# Mutating a minibinder against a bacterial DUF4406 domain-containing protein

Target sequence: MKVYLAGPMTGYVGHNFPAFNYAAKVLRDRGFEVINPAELVEDPTKPWEYYMRRDIPLLCECEAIALLPGWTESRGADLEDSIANALGMPEIIVSDYVAPIDQHNIHGKKEPING

Starting binder, 86 residues: MESIEEILKEVYEKAEDFDEEILEEFEISREDIYELMNTDDPKNEKIAKILKIYKEILEKAGEDEDEIYKELLILLIKIIKKLKKQ

The two are predicted to dock like this:
Amino acid sequence: MKVYLAGPMTGYVGHNFPAFNYAAKVLRDRGFEVINPAELVEDPTKPWEYYMRRDIPLLCECEAIALLPGWTESRGADLEDSIANALGMPEIIVSDYVAPIDQHNIHGKKEPING
Amino acid sequence: MESIEEILKEVYEKAEDFDEEILEEFEISREDIYELMNTDDPKNEKIAKILKIYKEILEKAGEDEDEIYKELLILLIKIIKKLKKQ
């Protein structure tokens, strides 16, 4: 099953890449073919529209959307989920595939707001 | 906001302006596109909304009009292939 991995990046420590990459490994070990947009980032300074332009067609090629914790707070992930739902794609909850002791690996940390 | 018919019609008209290489590369026929456009399927409203959102993203990314409609056609083709798989 080919799945698209969605979750928050903006405002997270390290763009939340560690959570994306860990989730992709867990899902691949379970036999999923995973499209992990964090692996495709060549220049994190590119604007949101640049990555959405690349990623929306990739999402449409997938059979399901896999959701990281915090996805509801991400403009990009929320949009990707709405597109997936419109196309009848099932949702996979990434936390369901991660043992309780390992859950910290998929929960990213938000960067503090400096006053 | 553009109607479903307007955006699908614009994408279809631009597809007629492109050569057959795009259709051959993605292994899709003009008949497949016609069937989607001429069907009163409730999914057409959702497809049109997706294409409109993607069009706005392409415009903000700085794409010119010809590239925008090429990318919209490619996205439409991917959606059609997904729907036929169901």

All structures here are predicted, and each effect comes from comparing computed interfaces rather than from measurement.

## Helices 4 and 5 along the target surface

Is the Y54->N, E71->L, K85->R mutant worth synthesizing for tighter binding? No, it is predicted to bind far worse than the starting binder, our template, and cannot be placed reliably. Binder Y54 normally lies against target R53, I56 and P57 and hydrogen-bonds to the R53 backbone, while binder E71 forms a salt bridge with R53. Losing the ring and the charge plausibly hurts; K85 has no steady contact.

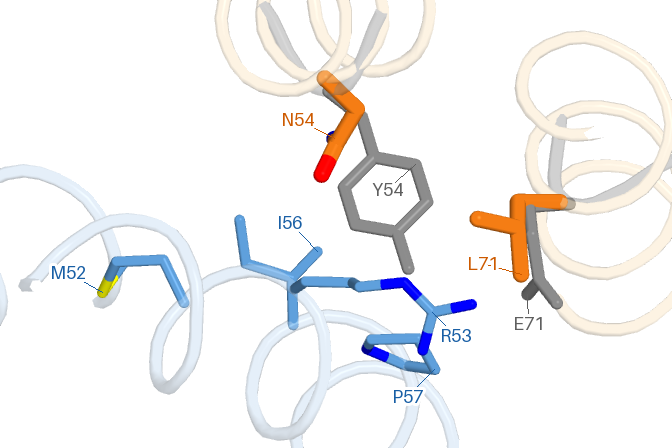
Y54->N and E71->L overlaid on the template's pose near target M52, R53, I56 and P57, with old side chains gray, new ones orange and target residues blue. In every panel, a dashed line is a polar contact in that particular model; only those that persist from model to model count as bonds in the text.

Could L58->E boost affinity? No, predicted binding falls sharply. Either side chain in this helix 4 position rests against target R53, but glutamate forms no salt bridge, and binder K78 loses target P57. Opposite charge alone seems a poor substitute for leucine's nonpolar contact.

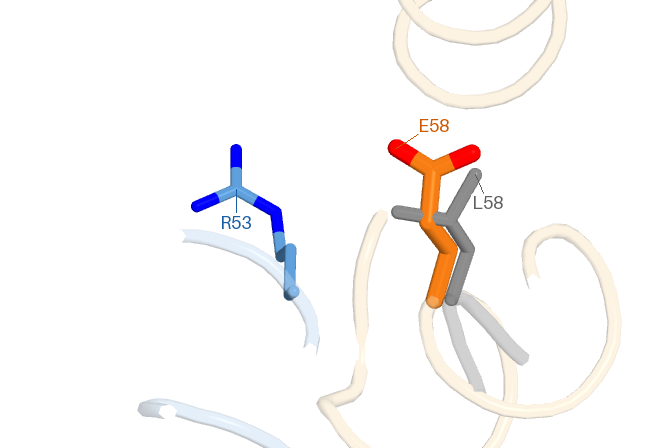
L58->E beside target R53.

Would swapping in K82->Y be an upgrade? No, it is a predicted wash, so the template stays. In helix 5, tyrosine keeps contact with target L87 and M89 but gives up lysine's packing on C60 and its hydrogen bonds to the C60 and C62 backbone. Binder Q86 also loses its bond to the target L87 backbone. These bonds appear dispensable.

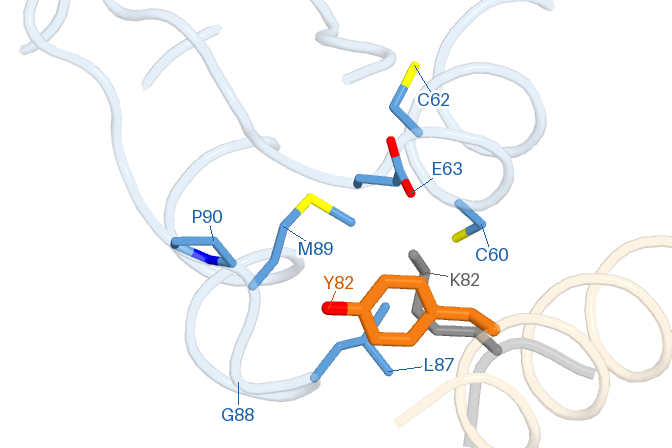
K82->Y near target C60, C62, L87 and M89.

Is the Y54->F, E63->W, I79->F mutant likely to gain or lose affinity? It is predicted to lose a great deal, with no dependable pose. Phenylalanine lacks the hydroxyl with which Y54 can bond to the target R53 backbone. Tryptophan removes the binder loop's salt bridge to R53, and F79 adds bulk where isoleucine meets target L87. Any of these could be responsible.

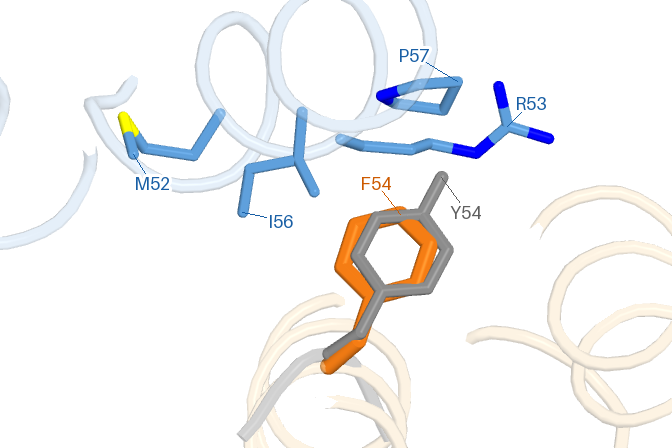
Y54->F overlaid on the template's pose near target M52, R53, I56 and P57.

How would binding shift with L75->M? It is expected to weaken. Leucine in helix 5 covers target I56, P57 and C60, whereas methionine touches C60 and I83. Elsewhere, binder K46 loses target A86, binder I50 loses target L87, and binder Y54 loses its backbone hydrogen bond. The longer side chain seems to unseat helix 4.

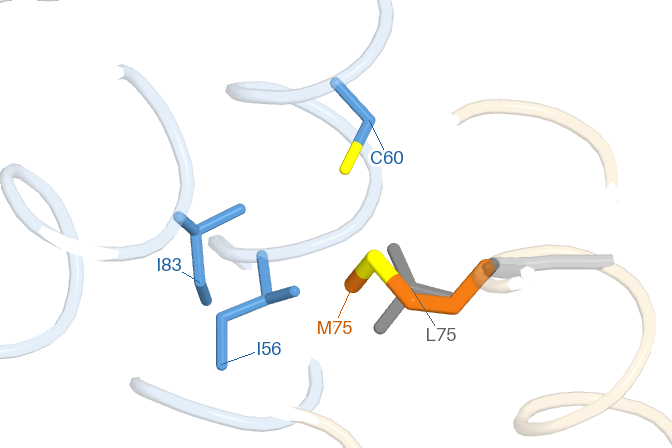
L75->M near target I56, C60 and I83, with the old binder overlaid on the new pose.

## Around target R53 and C60

Is I57->L, E63->R, E67->I better, worse or a tie? Worse, by prediction. Binder I57 packs against target E49, M52 and R53; leucine trades R53 for W48, while binder A61 picks up R53. Arginine at 63 turns a salt bridge with R53 into a meeting of positive charges, a plausible but unisolated cause. Position 67 has no steady contact either way.

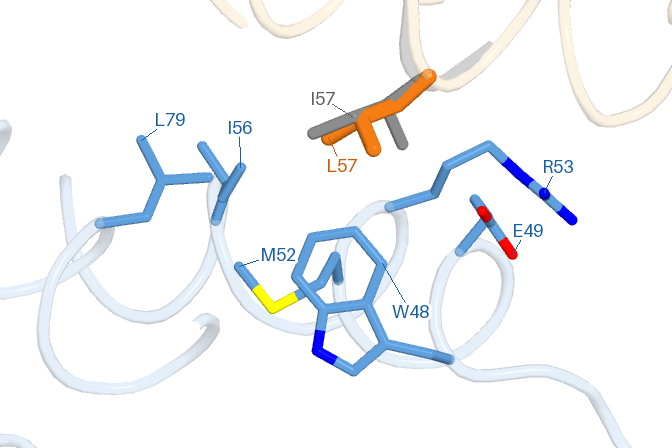
I57->L among target W48, E49, M52 and R53.

Would E35->K, A61->L, K82->I be worth making? Yes, it is predicted to bind better, and it becomes the template. In helix 4, A61 only grazes target E49, but leucine reaches E49, Y50 and R53. Isoleucine at 82 keeps target C60 and L87 while shedding M89 and the backbone bonds, and binder K78 gains C60. Position 35 makes no steady contact. Broader nonpolar packing may explain the gain, though the mutations' shares are unknown.

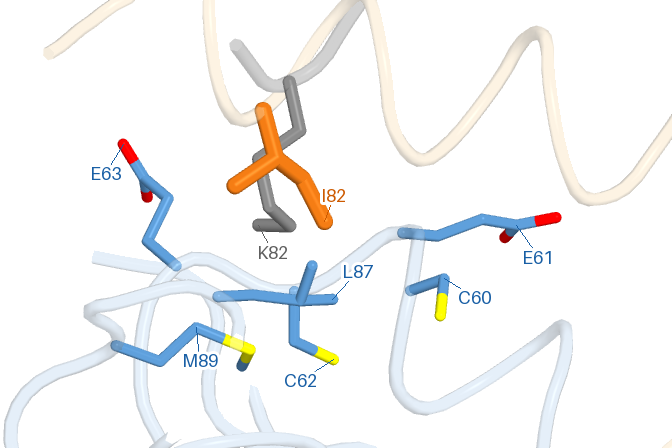
K82->I near target C60, C62, L87 and M89.

Could E71->D strengthen the interaction? No, predicted binding stays about level, and E71 is kept. The shorter aspartate still forms the salt bridge from helix 5 to target R53, suggesting some freedom in length.

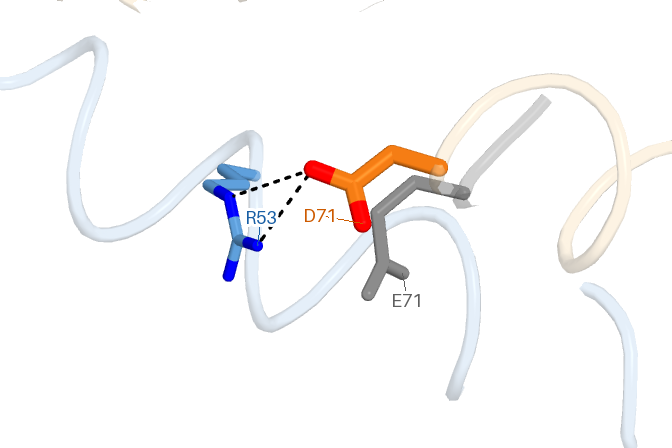
E71->D beside target R53.

## Helix 4 and the following loop

Suppose the binder takes on K43->N: is that an upgrade? No, the predictions make it a wash, and it is not kept. Neither residue at this helix 4 position holds a steady contact with the target.

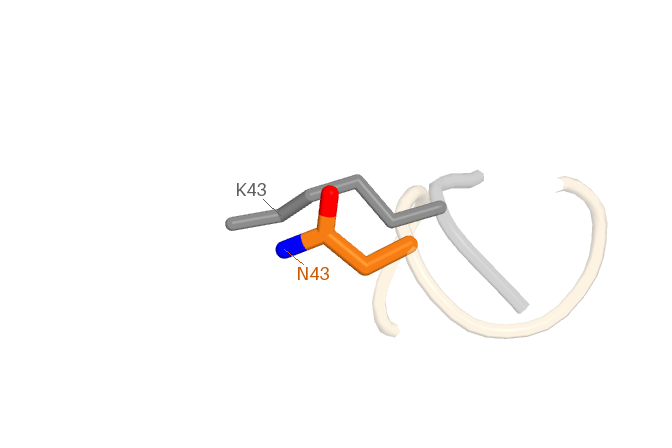
K43->N, with no target residue near enough to draw.

Does I57->H gain or lose affinity? It loses heavily in the prediction, and no reliable complex emerges. In the current template, isoleucine nestles among target W48, E49, M52 and R53. A flat, polar histidine probably fits this nonpolar packing site badly.

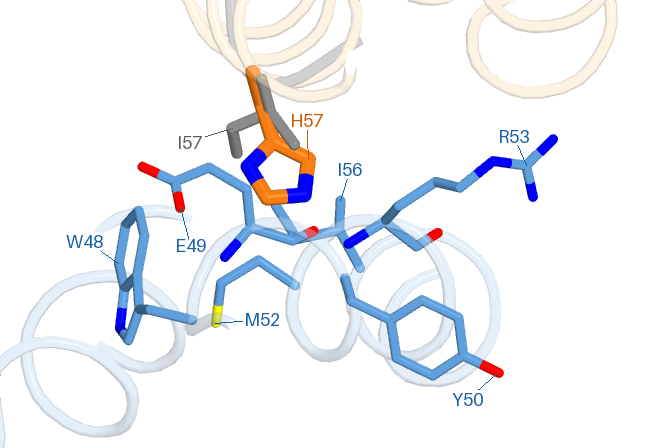
I57->H overlaid on the template's pose near target W48, E49, M52 and R53.

What would I50->E, E67->T, L75->I, K78->R do to binding? They are predicted to weaken it greatly, leaving the pose uncertain. Glutamate puts a charge where binder I50 meets the hydrophobic target I83 and L87. Isoleucine moves the branch of L75, which fits target I56, P57 and C60. Arginine keeps the charge that pairs K78 with target E61 but changes its shape, and E67 only brushes target R53. The charge at 50 is a natural suspect, though untested alone.

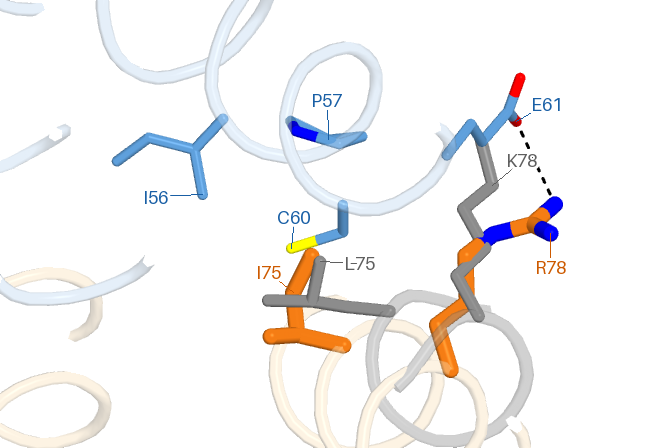
K78->R and L75->I with target I56, P57, C60 and E61.

Does M1->S, E10->K, E63->L, D66->E come out better, worse or tied? Better in the prediction, so it becomes the template. Only loop position 63 steadily touches the target, exchanging its salt bridge with R53 for leucine packing. Arginine's hydrocarbon stem can accept such a partner, and binder E71 remains to pair with its charge. The other mutations may still contribute indirectly.

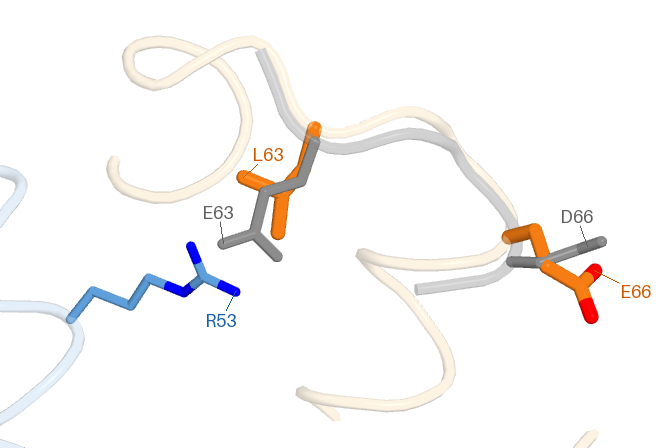
E63->L and D66->E, with target R53.

Is Y54->H, L61->M, L63->F, E71->A worth synthesizing for tighter binding? No, it is expected to bind far worse and has no trustworthy pose. All of the replaced binder residues contact target R53. Histidine shortens the reach of Y54, methionine and phenylalanine reshape the leucine packing, and alanine removes the salt bridge. Together they probably dismantle the site that holds this arginine.

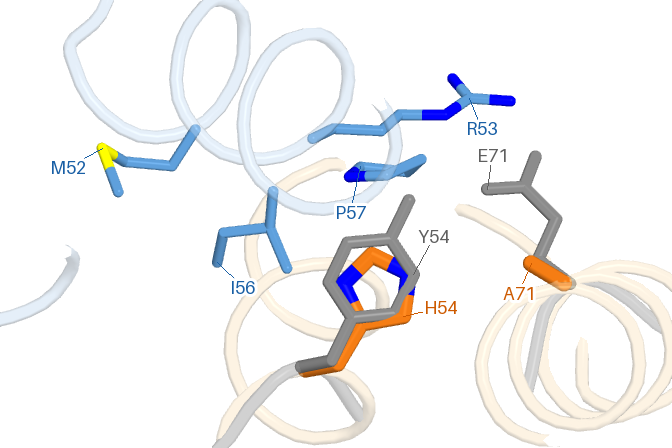
Y54->H and E71->A overlaid on the template's pose near target M52, R53, I56 and P57.

## The outer helices and the helix 4–5 face

Could E5->K boost affinity? No, computed binding holds about level, and the template is unchanged. This helix 1 position has no steady target contact with either charge. Binder K78 adds packing against target E61, without evident benefit.

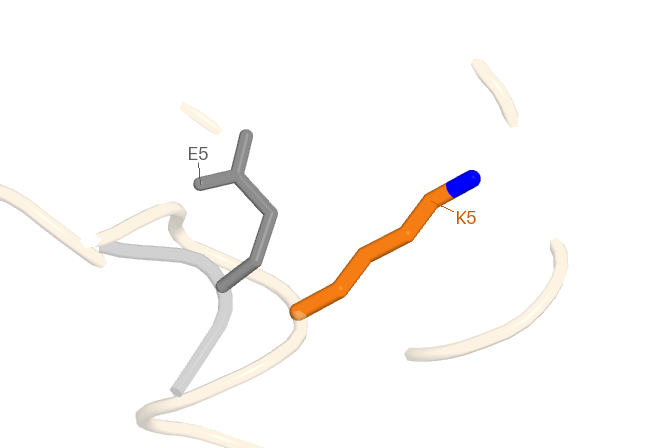
E5->K, with no target residue near enough to draw.

Would Y54->D, I57->D, I82->F be an upgrade? No, it is a large predicted downgrade, with no convincing placement on the target. Short, charged aspartates replace the side chains that cover target W48, E49, M52, R53, I56 and P57. Phenylalanine also enlarges the residue facing target C60. Since tyrosine is tolerated at 82 in an earlier template, the aspartates seem the likelier cause.

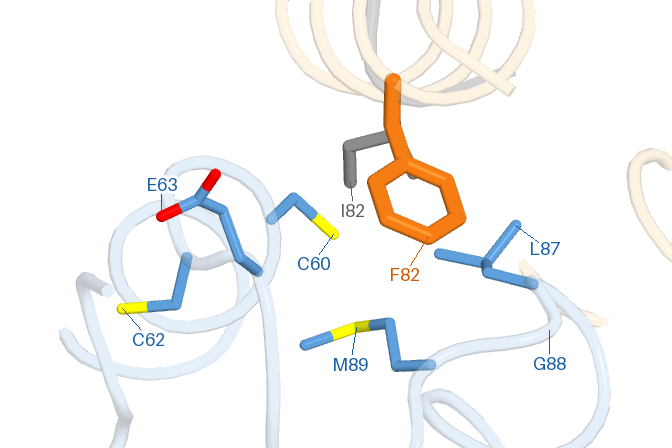
I82->F overlaid on the template's pose near target C60, C62, L87 and M89.

Is L63->E, L75->F, I79->W likely to gain or lose affinity? It is predicted to lose a lot. Glutamate at 63 restores the salt bridge with target R53, and binder K60 gains one with target E49. However, F75 keeps target I56 and C60 but loses P57, and although W79 still touches target L87, binder I50 no longer does. Binder Y54 also stops packing against target R53 and P57. The bulky rings may wedge helix 4 away.

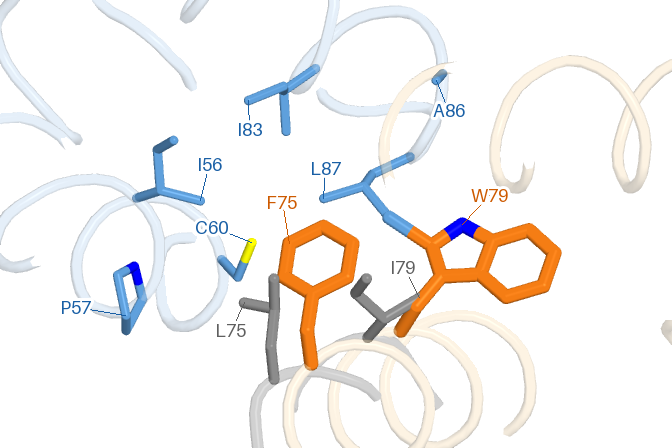
L75->F and I79->W near target I56, P57, C60, I83 and L87.

How would binding shift with I22->T? It is predicted to strengthen, and the mutation is kept. Neither residue at this helix 2 position steadily touches the target, so the contacts do not explain the gain.

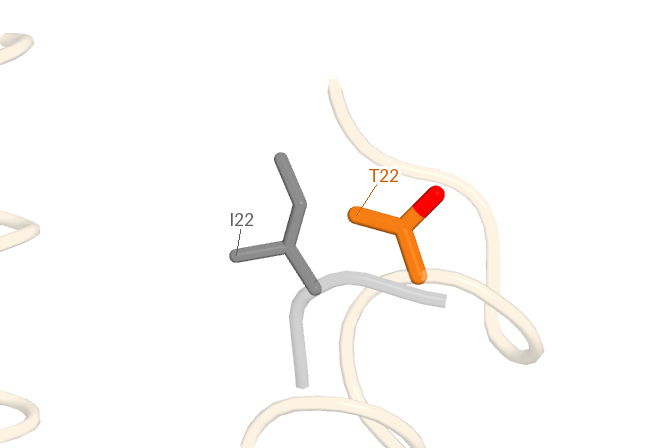
I22->T, with the old binder overlaid on the new pose and no target residue near enough to draw.

## The resulting design and its interface

The I22->T mutant is the best overall, predicted to bind far better than the starting binder and with a confidently modelled interface. It also carries M1->S, E10->K, E35->K, A61->L, E63->L, D66->E and K82->I.

Its sequence: SESIEEILKKVYEKAEDFDEETLEEFEISREDIYKLMNTDDPKNEKIAKILKIYKEILEKLGLDEEEIYKELLILLIKIIKILKKQ

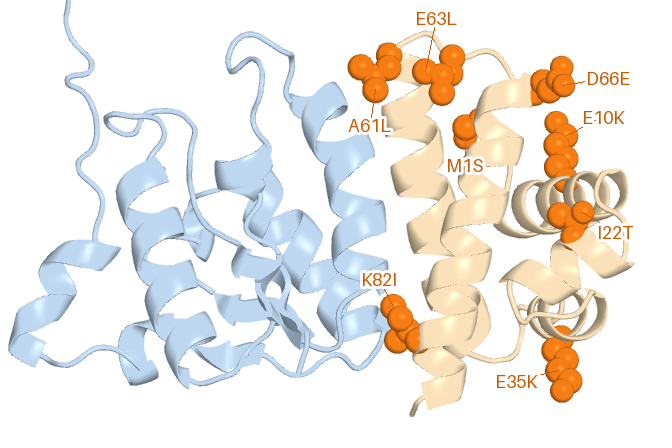
The final complex, with the target pale blue, the binder pale orange and side chains that differ from the start as orange spheres.

The predictions favor surrounding target R53 with nonpolar side chains and an acidic partner. Binder I57 and L58 have the clearest support, since histidine at 57 and glutamate at 58 each fare badly alone. Leucines at 61 and 63 arrive in improved mutants, and either glutamate or aspartate serves at 71. Every mutant lacking Y54 fares far worse, though each carries other mutations too.

Across target I56, P57, C60, I83 and L87, the predictions favor medium-sized aliphatic residues: binder I50, L75 and I79, with K78 pairing with target E61 alongside. Position 82 is more forgiving and seems not to need lysine's hydrogen bonds.

The predictions argue against polar or charged replacements at 57 and 58, and against methionine at 75. Less certainly, they disfavor acids at 50 and 54, large rings at 75 and 79, and a positive charge at 63 facing target R53.